# Substitutions in a minibinder against an AMP-binding protein

The target was an AMP-binding protein from Enterobacterales, possibly a single domain of it.

Target sequence: MATFISPILEALFRHARQAPESTALLCGDRRWSYRRLADRACMMAAALRHAGLKQQAVLLNLQKGPDAVAAMYACWLSGNHYVPIDFSQPTARIERIIAAASPALIVDEGWLSALDGRTDLDGAWPEAIAALGSPSPPFSILQAPQAPRKGCKSPMTC

Starting minibinder: SALMDEIRSNLRMAVAYMRERGIRQAFLFAPSEIVLGLLQAELEVDDDGAYVRSMSLSDAAGRELAAVEPEDEEDEDARWTLEEAERRMERALQ

Structure prediction before any mutation:
């Protein structure tokens, strides 16, 4: 019987346990250690679990940076999947992604700010990644709607 | 390289997932443990094979490390086989 094992999550906590103070992220003048990344991801994951989310899409509307990375790990840690949104892309592509994702929650800067005041969450690091839930692939995949053919001005010629 | 092995593995697992479920077009978002970032790809699967329409790799800061994109912005039908996309990505990472 196969238990879900995510090599990505295992690697994060391996580094965090073996070399917690080494640099995991360097974003401009901000440096996050593996300990900080693991702590942040686990706290966000606890918030997602507390909200009752399981096997749901979580839309990430965050500025690029270490919190966005932590949020990606948090989705996996909580048994969900993430969909990052890049609003520099064409509106039609963004709409297709959102339609495909049917997100249960949007993680934005406001959500992160509210997280900082939480004292009711258990952000402990997991003892074993295999115990986190049902099998899932090591990626987030969204089925895309069939794109309309460009240049059509009438449905009868498409 | 370990990074290209990770990319190849993610693409093949995604295609297998698509075939198992009859998904013909998909957006892939796969974390990378090598760069602690994100592989993104737009994938197609049809009766003849699996293809990449676009692919990019970013690091933890969101900086684009490499991309495989259509050369002509008006060529909306451009796509590469997995092997072609992988070769282009490997070249872009050098």

All structures and changes in binding described here came from computation, and none was measured.

## The first helix and first strand

The first design carried A14→L, in the binder's first helix, where the alanine only grazed target F139 and I141. This variant was predicted to bind worse than the starting design. It could not be placed on the target with confidence, so there were no reliable contacts to explain the loss. The starting design remained the incumbent, the best so far and the parent of the next design.

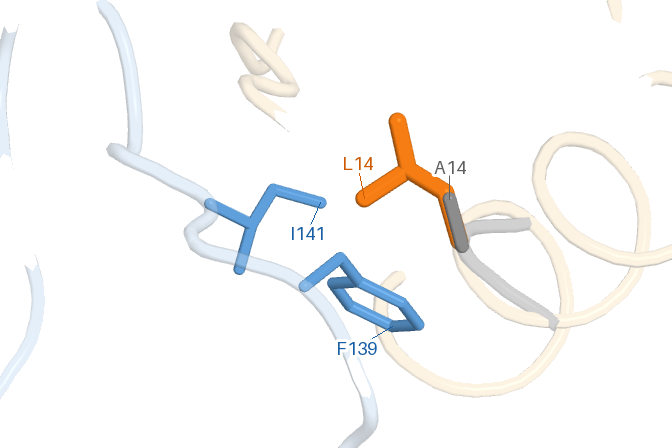
A14→L laid onto the starting design's pose beside target F139 and I141, with the old side chain gray, the new one orange and target residues blue. Here and below, any dashes link polar atoms that lie close in one sampled model; the discussion ignores those that don't recur across predictions.

One turn along the helix came Y17→F. The tyrosine had rested against target P137 and I141. In the prediction, the mutant looked like a wash. Phenylalanine kept those partners and also reached F139, which suggested that the ring did the work on this hydrophobic patch and the hydroxyl mattered little. The incumbent kept its tyrosine.

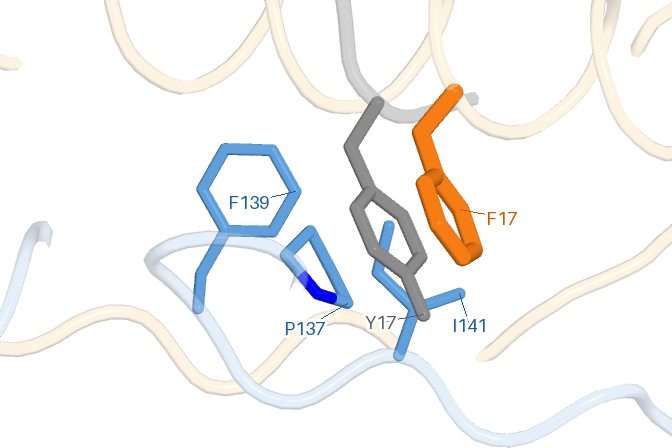
Y17→F with target P137, F139 and I141.

The substitution A26→Y lay in the binder's first strand, where the alanine made only glancing contact with the target stretch from I141 to A144. With tyrosine there, the complex was expected to form less readily, and the design was dropped. No dependable binding geometry emerged. Since neighboring binder residues paired their backbones with this stretch, a large ring may have obstructed the pairing.

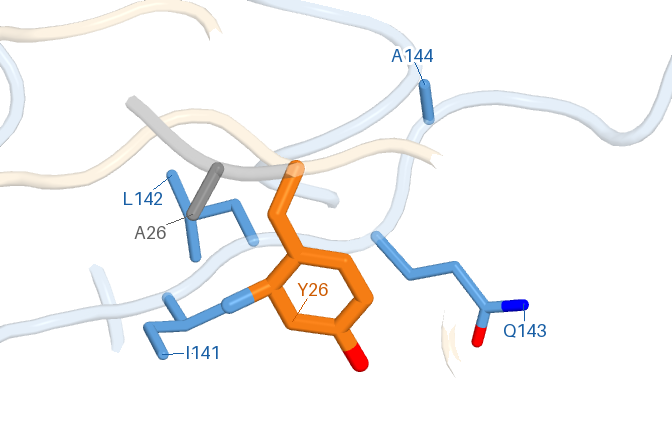
A26→Y with target I141, L142, Q143 and A144.

## Around the target's K64 and M72

In a binder loop, A61→Y replaced an alanine that lay just within reach of target C27 and K64. The variant was predicted to bind about as well as the incumbent. Tyrosine packed against target L25 and C27 and formed a hydrogen bond to the backbone of L26. Added contacts need not bring a net gain, perhaps because fixing a loop residue in place also has a cost. The substitution was not kept.

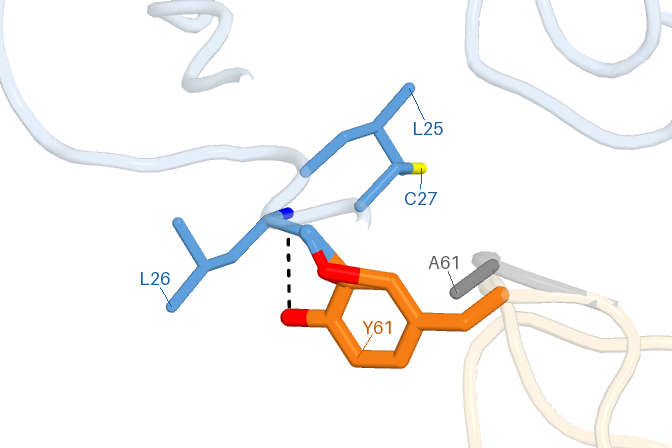
A61→Y with target L25, L26 and C27.

Next came P31→L, toward the end of the binder's first strand, where proline had leaned on target W76. This mutant looked like an improvement in the model and became the incumbent. Leucine kept W76, extended to the target's helical M72 and Y73, and made a backbone hydrogen bond to Y82. Binder F29 also gained a backbone hydrogen bond to Y82 and contact with I97, while binder L36 met target L25 and binder L38 lost Y82. Leucine probably filled the hydrophobic surface more fully. It also restored the backbone NH that proline lacks, which may have helped the strand settle.

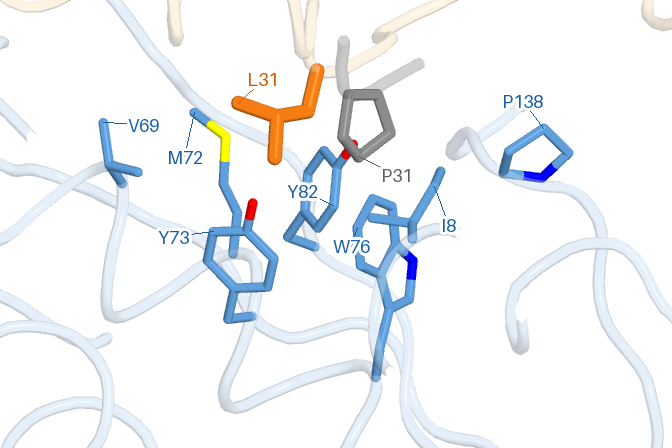
P31→L with target I8, V69, M72, Y73, W76, Y82 and P138.

The substitution Q40→E put a negative charge in the binder's second strand, where glutamine had brushed target P84 and Q89. The complex was predicted to form about as readily as before. Glutamate made a salt bridge with target K64, but such a pair must give up favorable interactions with water, and the two effects may have canceled. Q40 stayed.

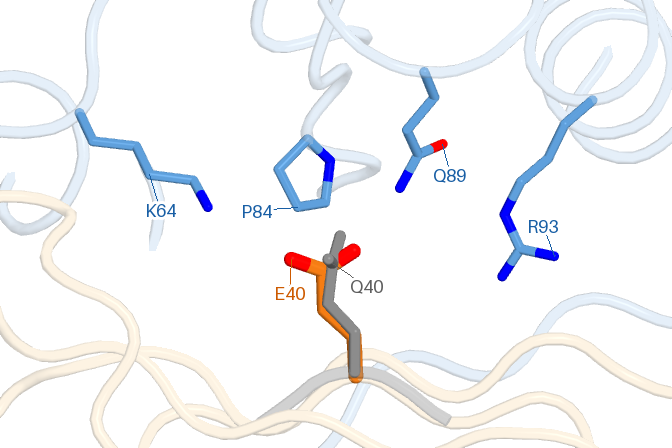
Q40→E with target K64, P84, Q89 and R93.

Binder position 61 was revisited with A61→H. In the current incumbent, the alanine packed against target C27. The histidine variant was predicted to bind worse and was set aside. Its position on the target was too uncertain to yield contacts. Size alone seemed a poor explanation, since tyrosine had been tolerated, although that was before P31→L.

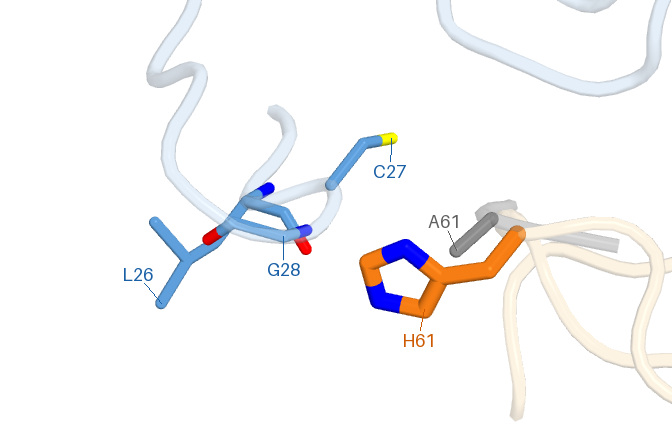
A61→H with target L26, C27 and G28.

In the binder's third strand, S58→T added a methyl group to a serine that had only slight contact with target K64. By computation, the mutant amounted to a draw. Threonine likewise only skimmed K64, while binder A60 gained target L25 and binder L31 lost M72. The extra methyl apparently found little to bury itself against, and serine was retained.

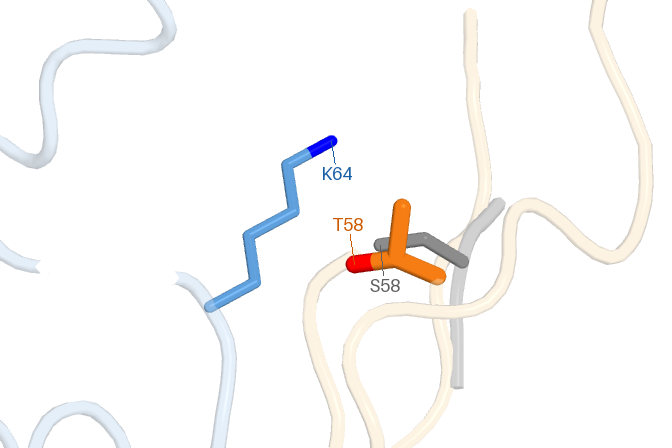
S58→T with target K64.

## The strand paired with target S140 to A144

Near the start of the binder's first strand came Q25→S. The glutamine had been joined to target A144 by a hydrogen bond between backbones. With serine, the complex was expected to form more readily, and this design became the incumbent. The backbone bond survived and serine packed against target Q146, although binder F29 lost its backbone bond to Y82. A shorter side chain may have let the target's loop lie closer without disturbing the pairing.

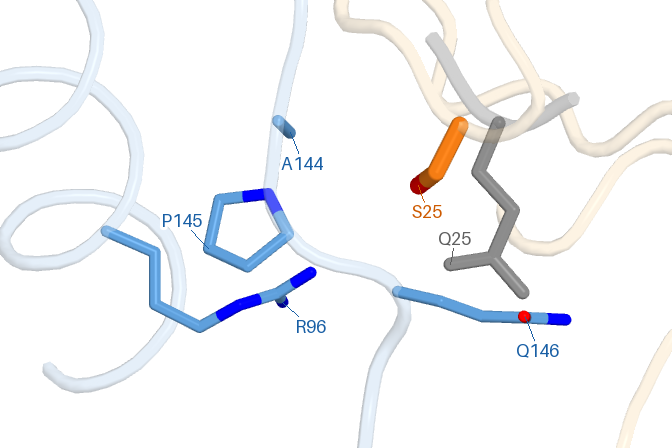
Q25→S with target R96, A144, P145 and Q146.

The substitution F27→L exchanged a ring for an aliphatic side chain in the same strand. Phenylalanine had packed against target R96, I97, L142 and A144, and its backbone had paired with L142. The variant was predicted to bind far worse and was discarded. Leucine kept the backbone bond but packed only against L142. Binder F29 also lost its packing with Y82, I97 and L142, and new contacts from binder L36 and A60 to target A24 and L25 did not compensate. Leucine was probably too short to span the gap between the target's strand and helix.

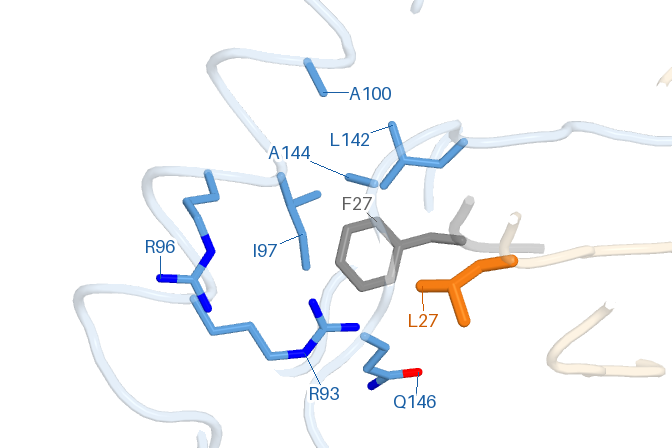
F27→L with target R93, R96, I97, A100, L142, A144 and Q146.

The next design, F27→Y, started from the same phenylalanine, set among target R96, I97, L142 and A144. In the model, this mutant was a step forward, and it became the incumbent. Tyrosine held I97, L142, A144 and the backbone bond, no longer packed on R96, and reached A100 on the target's helix. The gain came even though binder E42 lost salt bridges to R93 and R96, and binder E73 lost contact with P90. Together, the variants at position 27 suggested that an aromatic ring with a long reach suited this site.

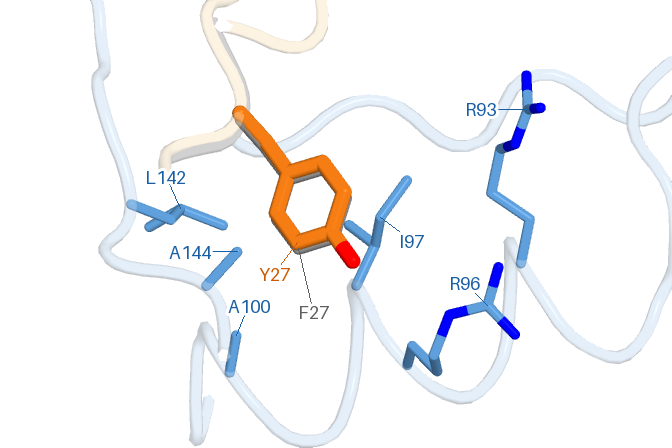
F27→Y with target R93, R96, I97, A100, L142 and A144.

## The surfaces on either side of the paired strand

Back in the binder's first helix, M13→L replaced a methionine that lay against target P138 and F139. The complex was predicted to form less readily, so methionine stayed. Leucine kept F139 but lost P138, while binder F29 regained its backbone bond to Y82. The longer, unbranched methionine probably followed the contour of this target loop more closely.

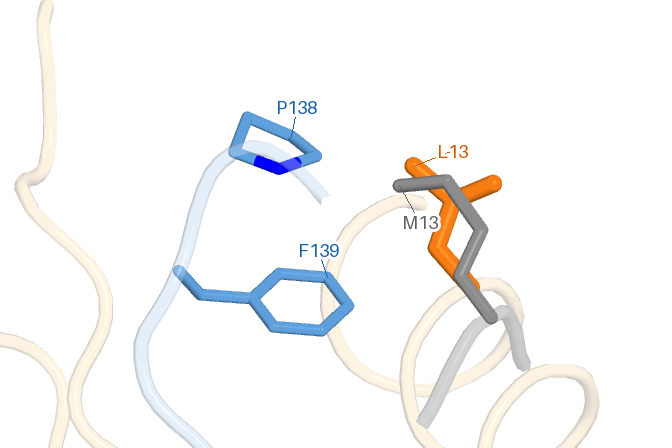
M13→L with target P138 and F139.

The neighboring position received A14→W. By this stage the alanine packed against target F139. The variant was predicted to bind better and took over as incumbent. Tryptophan also packed against F139, and binder L28 gained contact with I141 as binder M18 lost it. Farther away, binder Q40 formed a hydrogen bond to Q89, and binder E42 recovered its salt bridge to R93. A broad indole ring may have covered F139 well. Bulk alone was no clear explanation, since leucine had fared worse here, albeit in the starting design.

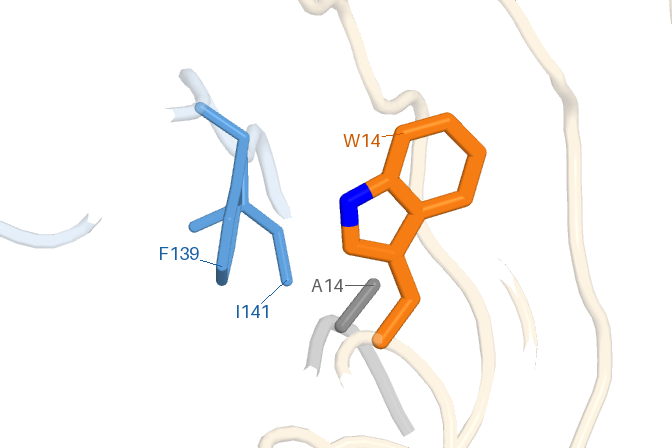
A14→W with target F139 and I141.

The substitution L31→F enlarged the binder leucine that packed against target M72 and Y73 and bonded to Y82 through its backbone. Computationally, the mutant looked like a step backward, and leucine was kept. Phenylalanine touched V69, M72 and W76 but gave up Y73 and the bond to Y82. Binder Q40 lost its contacts with D86, and binder E42 lost its salt bridge to R93, although binder E73 came to lie against that arginine. The rigid ring may have nudged the strand out of the position that leucine allowed.

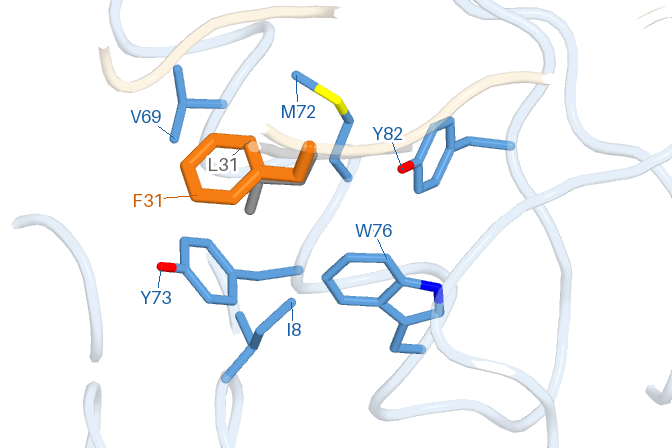
L31→F with target I8, V69, M72, Y73, W76 and Y82.

In the binder's first strand, A26→S added a hydroxyl to an alanine that now packed against target I141. The complex was expected to form far less readily, and the design was rejected. Serine still touched I141. Elsewhere, target M72 exchanged binder L31 for L38, and binder Q40 stopped packing on D86. These small shifts did not account for so large a loss, but burying a hydroxyl against a hydrocarbon side chain could have been costly. Given the earlier tyrosine result, the position seemed to favor something both small and nonpolar.

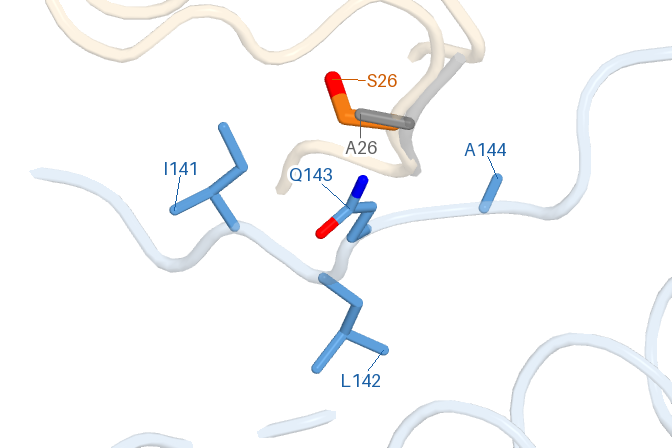
A26→S with target I141, L142, Q143 and A144.

The substitution E20→L removed a charge from the binder's first helix, at a position with no consistent target contact. The variant was predicted to bind worse and was not carried forward. Leucine found no lasting partner either, and the salt bridge between binder E44 and target R149 disappeared. The local contacts offered no explanation, so any effect was presumably indirect.

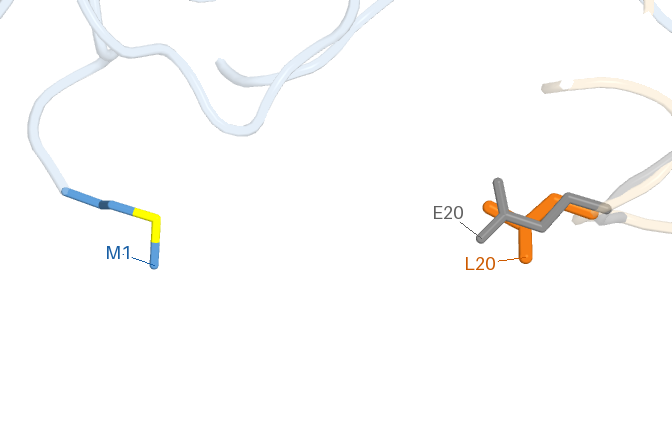
E20→L with target M1.

The substitution L28→D placed an acid in the binder's first strand, where leucine had packed against target F139 and I141. In the prediction, the mutant looked like a large setback, and the incumbent stood. Aspartate kept I141 but lost F139. Binder S25 stopped packing on A144, binder F29 lost V83, and binder E69 lost its salt bridge to R93. A charge in this hydrophobic patch was probably expensive to bury, and aspartate is also poorly suited to strands.

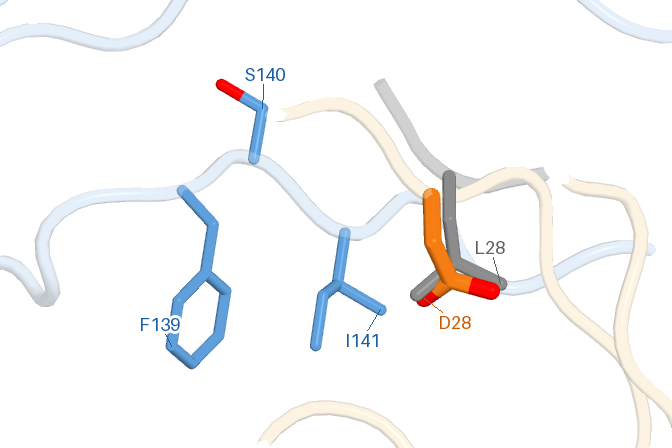
L28→D with target F139, S140 and I141.

## The whole interface

The best design combined P31→L, Q25→S, F27→Y and A14→W, and was predicted to bind far better than the starting design, with a confidently modeled interface.

Final minibinder: SALMDEIRSNLRMWVAYMRERGIRSAYLFALSEIVLGLLQAELEVDDDGAYVRSMSLSDAAGRELAAVEPEDEEDEDARWTLEEAERRMERALQ

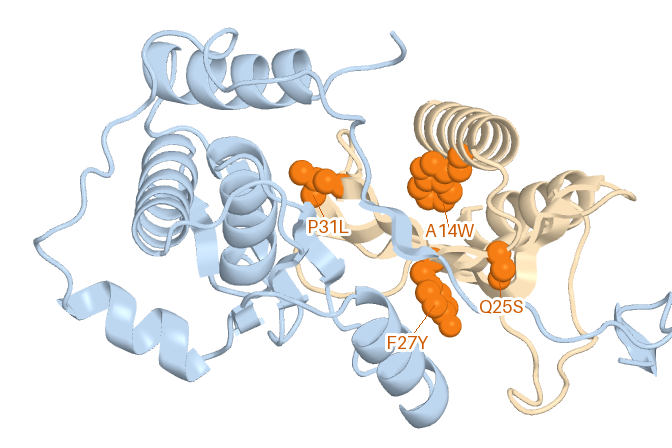
The final complex, with the target pale blue, the binder pale orange and the side chains that differ from the start shown as orange spheres.

The predictions favored an interface built around the binder's first strand, with the backbones of S25, Y27 and F29 paired to target A144, L142 and S140. Serine was preferred to glutamine at position 25. Position 27 favored a long aromatic side chain, and in the final model tyrosine reached target I97 and A100 and formed a hydrogen bond to R96. Binder F29 packed against V83, P84 and I97, while at position 31 leucine suited target M72 and Y73 better than proline or phenylalanine did.

On the strand's other face, the target's patch from P137 to I141 favored a nonpolar cover: a small alanine at binder position 26, leucine at 28, methionine at 13, tryptophan at 14, and either tyrosine or phenylalanine at 17. Around this core, acidic binder residues paired with target R93, R96 and R149, although an added salt bridge to K64 brought no predicted gain.

The predictions argued most strongly against losing the ring at binder position 27 or placing polar or charged groups at 26 and 28. They also disfavored a large ring at 26, histidine at 61, and leucine at 13, 14 or 20.